# Substitutions in a nanobody designed against a Roseobacteraceae protein

The starting design, a 125-residue nanobody (VHH), had no well-defined position on its target. That target was the NADH:ubiquinone oxidoreductase intermediate-associated protein 30 domain-containing protein from Roseobacteraceae, and the sequence used may represent one domain of it. All structures were modeled, and every binding effect is a prediction, not a measurement.

Target sequence: MAFDLAEDAGGWTGLELDVYGNDERYDLRLRTTRLTRAWQSFRTEFVATAAWTTIKVPFDALEAYRTDASFDASELRRVGVVAVGREFAVDVAVSGVRLY

Starting design: QLQLQESGPGLVKPSETLSLTCTVSGGSVSDRNYIWGWIRQPPGKGLEWIGHIFLTRVTSYNPSLENRVTISVDTSKNQFSLKLSSVTAADTAVYYCARRDAERVKLRGLYFDYRGQGTLVTVSS

The two are predicted to dock like this:
Amino acid sequence: MAFDLAEDAGGWTGLELDVYGNDERYDLRLRTTRLTRAWQSFRTEFVATAAWTTIKVPFDALEAYRTDASFDASELRRVGVVAVGREFAVDVAVSGVRLY
Amino acid sequence: QLQLQESGPGLVKPSETLSLTCTVSGGSVSDRNYIWGWIRQPPGKGLEWIGHIFLTRVTSYNPSLENRVTISVDTSKNQFSLKLSSVTAADTAVYYCARRDAERVKLRGLYFDYRGQGTLVTVSS
Repeated sequence: MAFDLAEDAGGWTGLELDVYGNDERYDLRLRTTRLTRAWQSFRTEFVATAAWTTIKVPFDALEAYRTDASFDASELRRVGVVAVGREFAVDVAVSGVRLY
Repeated sequence: QLQLQESGPGLVKPSETLSLTCTVSGGSVSDRNYIWGWIRQPPGKGLEWIGHIFLTRVTSYNPSLENRVTISVDTSKNQFSLKLSSVTAADTAVYYCARRDAERVKLRGLYFDYRGQGTLVTVSS
């Protein structure tokens, strides 16, 4: 699943998400306007606990995936939650995506 | 053999910050296979999950505490820490640090496979 971000994230520390999942590992993938290929992102992993939880991901914890570009929060346009691994049914809900 | 040991003040004044540290022996706080967390048990009540940290930087918090909780890792000391701000008497509890297997996809909720002995923190004037 993915969300477009309309706010300028420059000057903020990271993202907060409220999630309810199935205790599986998921990627948080961020896309910025300078990325030129669909497979490029800035990413980290989280566990979607089988209870509503607030997840905080600092921008400086992100790693570039298949790009040499640096993460620039002022260029952030899209936030995605993607299943990783091959042995589970995807079952995750996201409520609220906030800057902090 | 994995060991988790809580340390920190046993008495905290209201409105101040409760600060605890968990020292990990026989494992690494940077191990991507594990999640490191804090739970507590108020007197006469059940266990309450506070939060956890994954990959040294990604935190997950109980929504009821999220505005007051910070969990962090010090990789050089192989420690992770809890700070709970603006405490009241309701925060009096036995606090435990704990480890959870991040790869156990069938486990439910707030399961932890190891926890420390616990440390009592009393919030009192």

Residues are numbered sequentially along each chain, not by an antibody scheme. Each step made substitutions in the parent sequence, meaning the best nanobody up to that point.

Step 1. S60F, in CDR2, scored below the starting design. Neither the small serine nor the bulky phenylalanine gave a reliable placement on the target, so no contacts explained the difference.

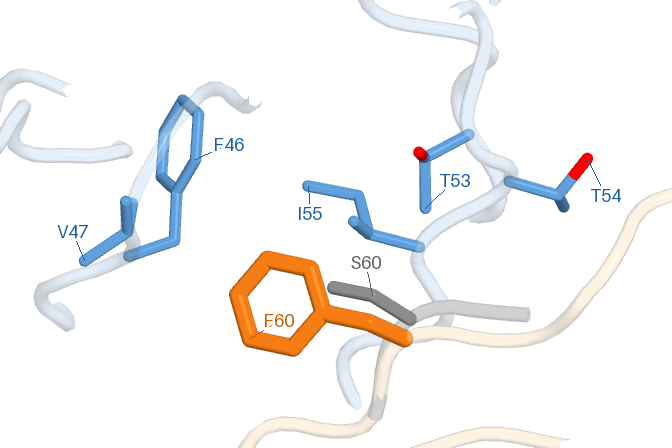
S60F near target Phe46, Val47 and Thr53 to Ile55, with the old side chain in gray, the new one in orange and target residues in blue. In every panel, a dashed line is a polar contact in that particular model; the text goes by what most predictions agree on, which may be fewer bonds.

Step 2. F54R, also in CDR2, had a negative predicted effect. It exchanged an aromatic ring for a positive charge, but the binding position was uncertain before and after, leaving the cause unclear. The starting design remained the parent sequence.

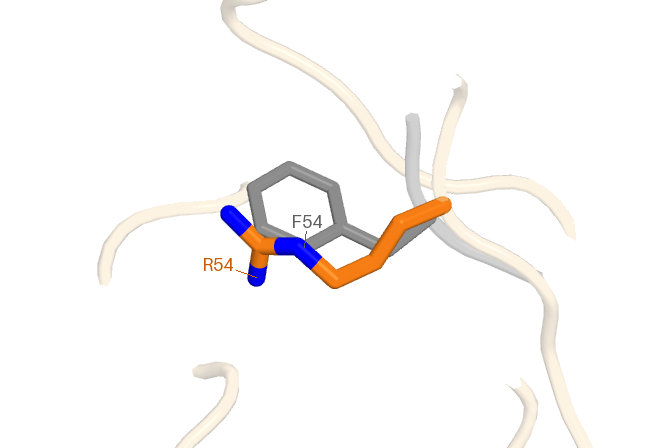
F54R, with the old binder laid onto the new pose and no target residue near enough to draw.

Step 3. T56I/S60T/V105P was predicted to boost binding and became the parent sequence. The nanobody now took up a defined position. In CDR2, Thr60, with a methyl group that serine lacks, rested against target strand residues Thr53 and Ile55, while Ile56 made no consistent target contact. In CDR3, Pro105 grazed target Asp23 and Glu24. This step alone could not assign the gain to any one substitution.

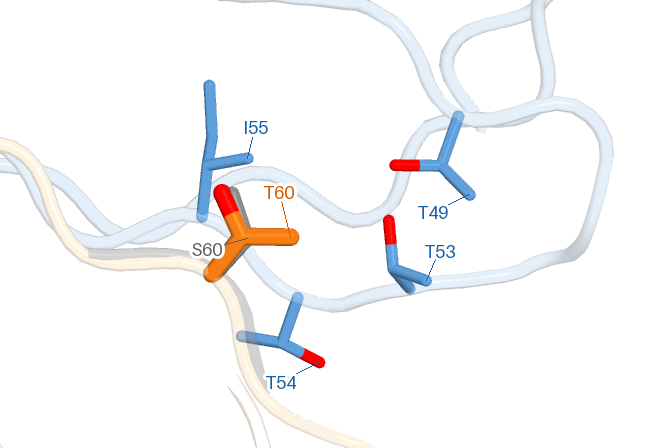
S60T with target Thr49, Thr53, Thr54 and Ile55.

Step 4. With T59Q in CDR2, predicted affinity was higher. Binder Thr59 had formed a backbone-to-backbone hydrogen bond with target Lys56. Gln59 kept that bond and also packed against the lysine, probably because of its longer reach. Elsewhere, binder Tyr61 gained packing with target Thr54, and binder Leu110 with target Thr49. The substitution was carried forward.

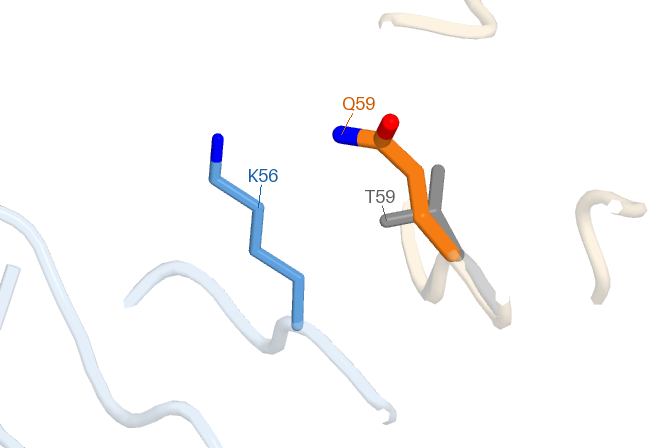
T59Q beside target Lys56.

Step 5. T60S/K106E/G109D scored far below the parent sequence. Binder Thr60 had lain against target Thr53 and Ile55, and CDR3 residues Lys106 and Gly109 had both brushed target Asp23. The variant could not be placed reliably. Losing the threonine methyl group and bringing acidic side chains toward an aspartate were both plausible causes.

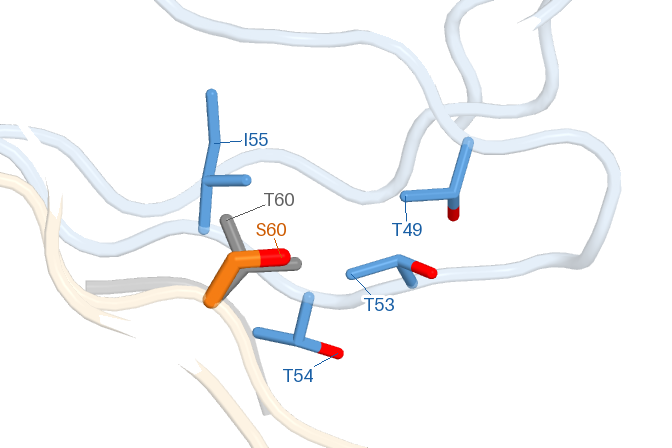
T60S with target Thr49, Thr53, Thr54 and Ile55.

Step 6. V58D/G109Y/L110Y was much less likely to bind, by the model. Binder Val58 had packed against target Thr44 and Val57, while binder Gly109 and Leu110 lay by the target loop at Thr49. No defined pose remained. Aspartate may have been costly to bury in the valine's place, or the tyrosines may have crowded the loop.

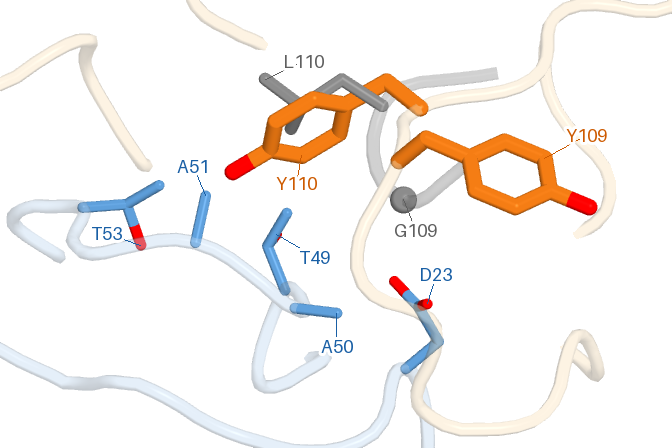
G109Y/L110Y laid onto the earlier design's pose, with target Asp23, Thr49, Ala50, Ala51 and Thr53.

Step 7. For F54S/Y61A/K106R, the predicted effect was strongly negative. Binder Phe54 had rested on target Glu45 and Phe46. Binder Tyr61 had hydrogen-bonded to target Glu16, paired its backbone with target Thr54, and packed against that residue and Lys56. The variant had no settled position. Removing both aromatic side chains seemed a likelier cause than the conservative change at binder Lys106, although the effects were not separated.

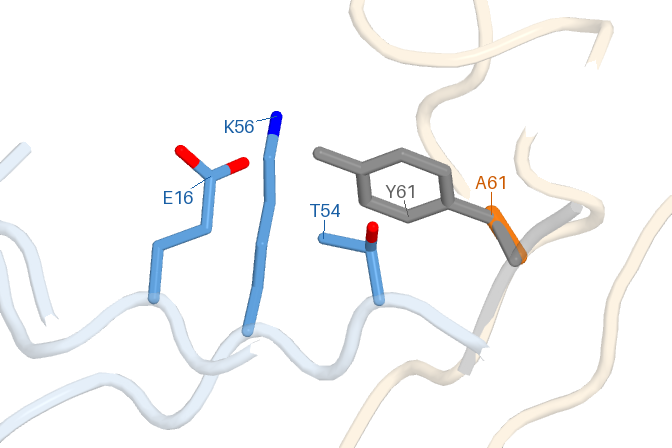
Y61A with target Glu16, Thr54 and Lys56.

Step 8. V58S/T60Y/E103D was predicted to diminish binding sharply. In the parent sequence, Val58 and Thr60 sat against target strands, and CDR3 Glu103 formed a salt bridge with target Arg25. Serine offered less nonpolar surface, tyrosine needed much more room, and aspartate kept the charge on a shorter side chain. Any of these could explain why the model no longer found a dependable pose.

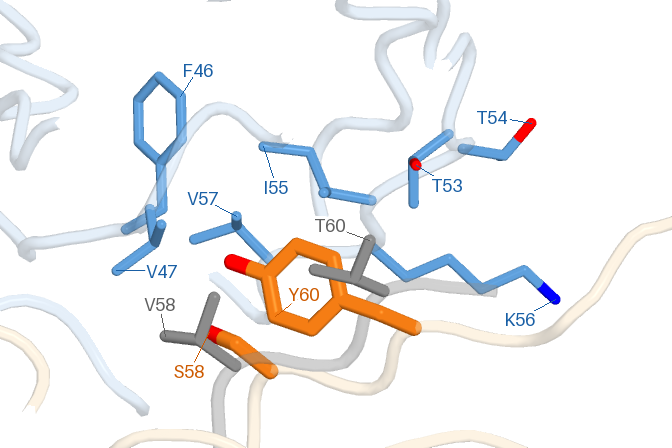
T60Y/V58S with target Phe46, Val47 and Thr53 to Val57.

Step 9. R32E, in CDR1, left predicted affinity essentially unchanged. Both arginine and glutamate made only glancing contact with target Arg25. Binder Arg104 gained a backbone hydrogen bond with target Asp23 and packing with target Glu24, but binder Glu103 came close to the like charge of that glutamate. These changes may have offset one another, and the substitution was not kept.

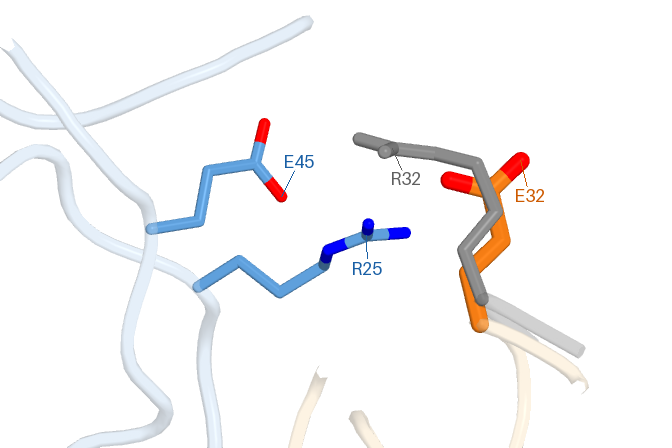
R32E with target Arg25 and Glu45.

Step 10. I35L/F54L/E103W scored above the parent sequence and replaced it. In CDR1, Leu35 kept the isoleucine's contact with target Val47. Binder Leu54 retained packing with target Glu45 and Phe46 and also reached Arg25. Binder Trp103 gave up the salt bridge to that arginine but still lay against it, as flat aromatic rings often do.

Binder Arg32 also gained a backbone hydrogen bond to target Arg25. On the other hand, the Tyr61 and Leu110 packing gained in step 4 was lost, and binder Glu66 approached the like-charged target Glu16. A better fit around the target arginine may have outweighed these costs, but no single substitution could be credited.

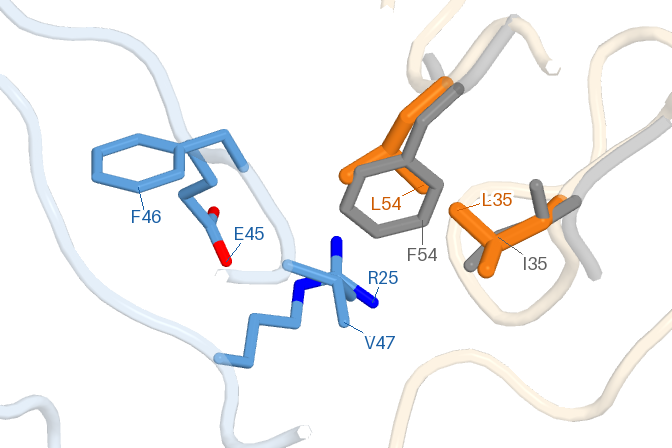
F54L/I35L with target Arg25, Glu45, Phe46 and Val47.

Step 11. With V58K/Y61H/K106H, predicted affinity was far lower. Binder Val58 had contacted target Thr44, binder Tyr61 had run alongside target Thr54 and Lys56, and binder Lys106 had only skimmed target Asp23. The variant's placement was uncertain. A long, charged lysine may have fitted poorly in the valine's space, though the histidines could also have contributed.

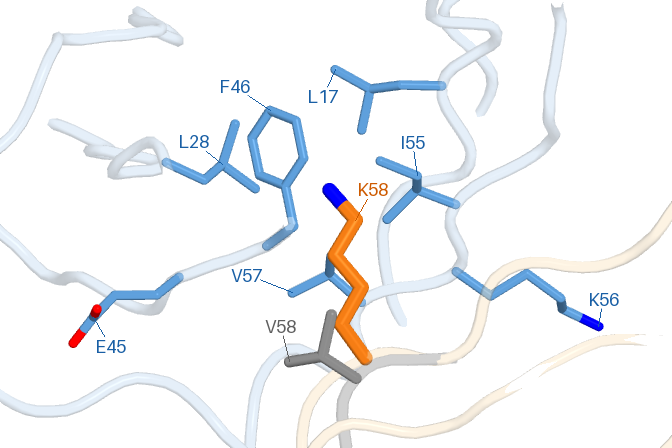
V58K laid onto the earlier design's pose, with target residues including Glu45, Phe46, Ile55 and Val57.

Step 12. I56T, a return to the starting residue, scored far below the parent sequence. Binder Ile56 had no persistent contact with the target, yet this substitution alone abolished the defined pose. The contacts did not explain the result. One possibility was that isoleucine helped hold CDR2 in the shape its neighbors needed.

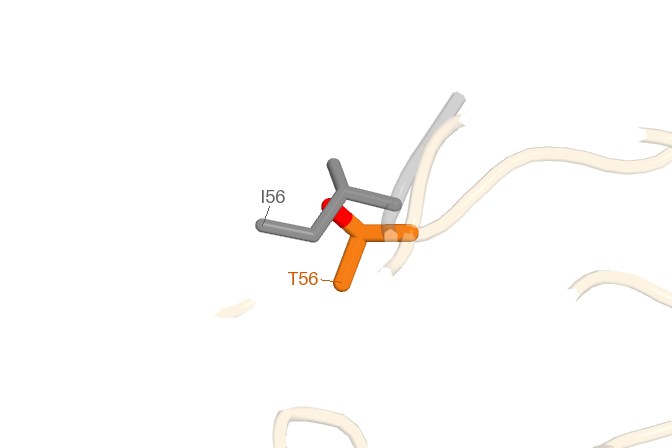
I56T, with no target residue near enough to draw.

Step 13. R32K/N33D/Y61T scored about level with the parent sequence and was not adopted. Binder Lys32 kept the backbone hydrogen bond to target Arg25, losing both the nearby like-charge pairing with it and a salt bridge to target Glu45. Binder residue 33 stayed marginal to the interface. Binder Thr61 preserved the backbone bond with target Thr54, although neither it nor binder Gln59 now packed against target Lys56. The tyrosine ring therefore appeared dispensable in this setting.

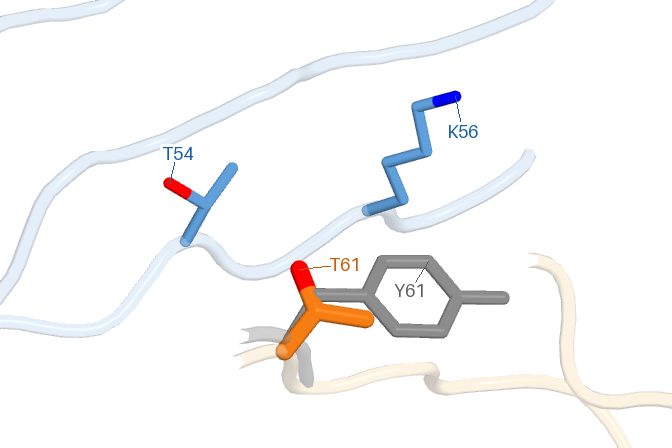
Y61T with target Thr54 and Lys56.

Step 14. R57G/Q59T/T60N, all in CDR2, had a large negative predicted effect. A pose persisted, but binder Gly57 lost the arginine's salt bridge to target Asp60 and its packing with target Pro58 and Ala61. Binder Thr59 kept only the backbone bond to target Lys56, and binder Leu54 and Leu55 also lost packing.

There were gains as well. Binder Asn60 hydrogen-bonded to target Thr53 and the Val47 backbone, binder Val58 reached target Val57, and binder Glu66 formed a salt bridge with target Lys56. These apparently did not make up for the losses.

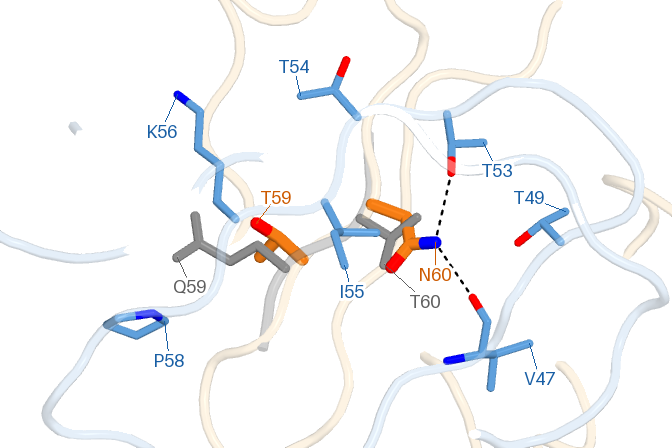
T60N/Q59T with target residues including Val47, Thr53, Ile55 and Lys56.

Step 15. N33Y/L54E/W103D made binding much less likely, by the model. Binder Leu54 and Trp103 had both packed against target Arg25, which binder Asn33 touched only lightly. The variant had no clear binding position. Although acids might seem suited to an arginine, they removed nonpolar surface, and binder Glu54 may have been repelled by target Glu45.

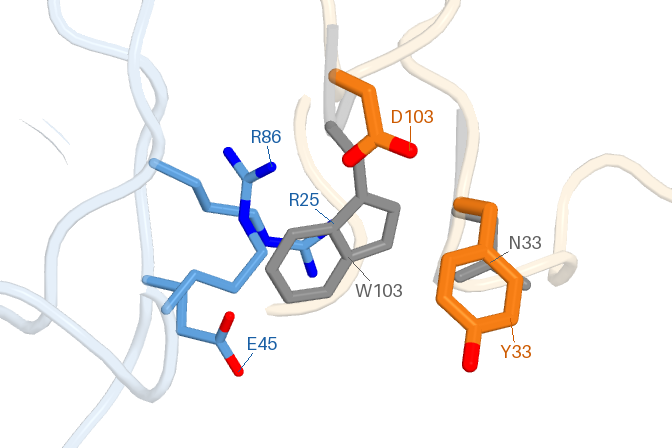
W103D/N33Y laid onto the earlier design's pose, with target Arg25, Glu45 and Arg86.

Step 16. L55W/V58E/R100I was predicted to diminish binding greatly. Binder Leu55 and Val58 had rested on target Glu45 and Thr44, respectively, and CDR3 Arg100 had formed a salt bridge with target Asp23. The pose became unreliable, perhaps through added bulk at position 55, a charge at 58, loss of the salt bridge, or a combination.

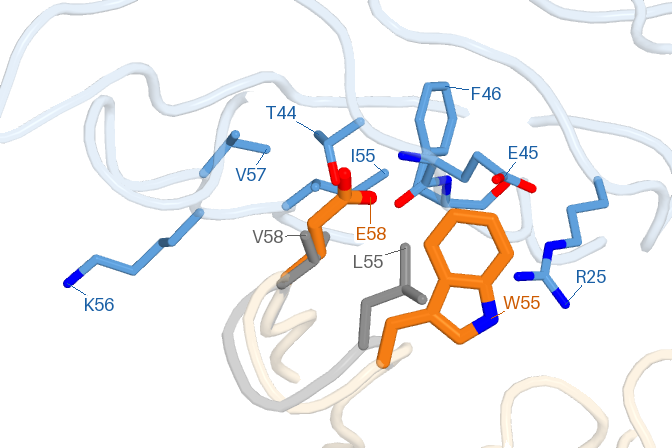
V58E/L55W laid onto the earlier design's pose, with target residues including Arg25, Thr44, Glu45 and Val57.

Step 17. N33K/V58M/P105K gave a much lower predicted affinity. Binder Pro105 had packed against target Asp23 and Glu24, and despite offering them an opposite charge, the variant lacked a defined pose. Losing proline may have loosened CDR3. Alternatively, binder Met58 may have been too long for the site by target Thr44, or binder Lys33 may have been repelled by target Arg25.

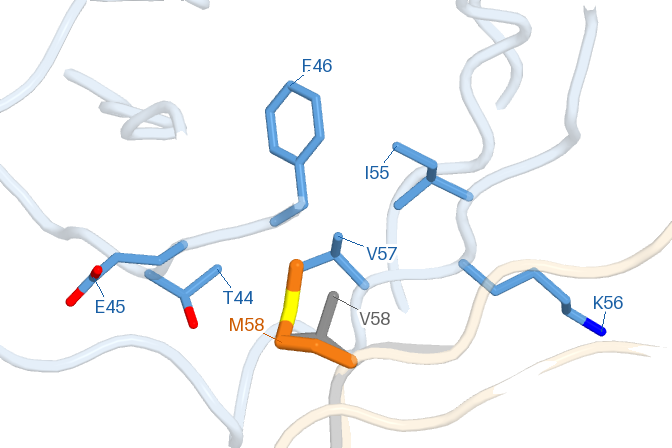
V58M laid onto the earlier design's pose, with target Thr44 to Phe46 and Ile55 to Val57.

Step 18. L35F/W103T/P105V scored far below the parent sequence. It altered the binder residues lying against target Val47, Arg25, and Asp23 and Glu24, respectively, and no reliable placement remained. Extra bulk at 35, a much smaller surface at 103 and a less constrained backbone at 105 were all possible reasons.

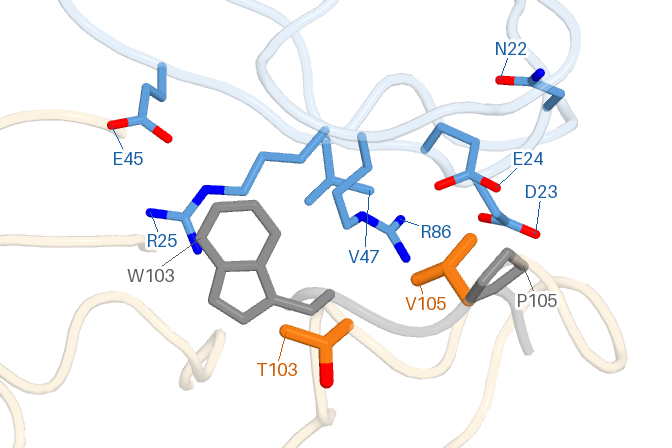
P105V/W103T laid onto the earlier design's pose, with target residues including Asp23, Glu24, Arg25 and Val47.

The best design overall came from step 10 and carried I35L/F54L/T56I/T59Q/S60T/E103W/V105P. It scored far above the starting design, and its interface was predicted with moderate confidence.

Final design: QLQLQESGPGLVKPSETLSLTCTVSGGSVSDRNYLWGWIRQPPGKGLEWIGHILLIRVQTYNPSLENRVTISVDTSKNQFSLKLSSVTAADTAVYYCARRDAWRPKLRGLYFDYRGQGTLVTVSS

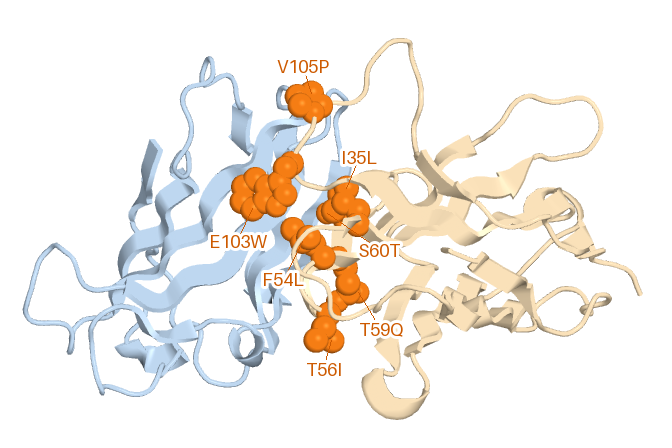
The whole final complex, with the target in pale blue, the binder in pale orange and side chains that differ from the start as orange spheres.

The predictions favored a binder whose CDR2 ran along the target strand from Thr53 to Pro58, with binder residues 59 and 61 making backbone hydrogen bonds to target Lys56 and Thr54. Single substitutions supported glutamine over threonine at binder position 59, and isoleucine over threonine at 56, despite its lack of a steady contact. Combined substitutions pointed less directly to compact, branched side chains at 58 and 60 (valine and threonine), and to arginine at 57, facing target Asp60.

Around target Arg25 and Glu45 to Val47, the favored design offered nonpolar surface from leucines at 35, 54 and 55 and tryptophan at 103. Its Arg100 paired with target Asp23, and its Pro105 lay against target Asp23 and Glu24. Binder framework residues Trp49 and Pro63 added packing around target Thr53. Binder positions 32 and 33 tolerated some changes of charge, and 61 accepted threonine in one combination.

The predictions argued against aromatic residues at binder position 60, charged or small polar residues at 54, small polar or acidic residues at 103, and removal of Arg57, Arg100 or Pro105. Every variant that replaced binder Val58 also scored far lower. Most of these cautions, including that one, rested on substitutions made together, so the individual effects remained uncertain.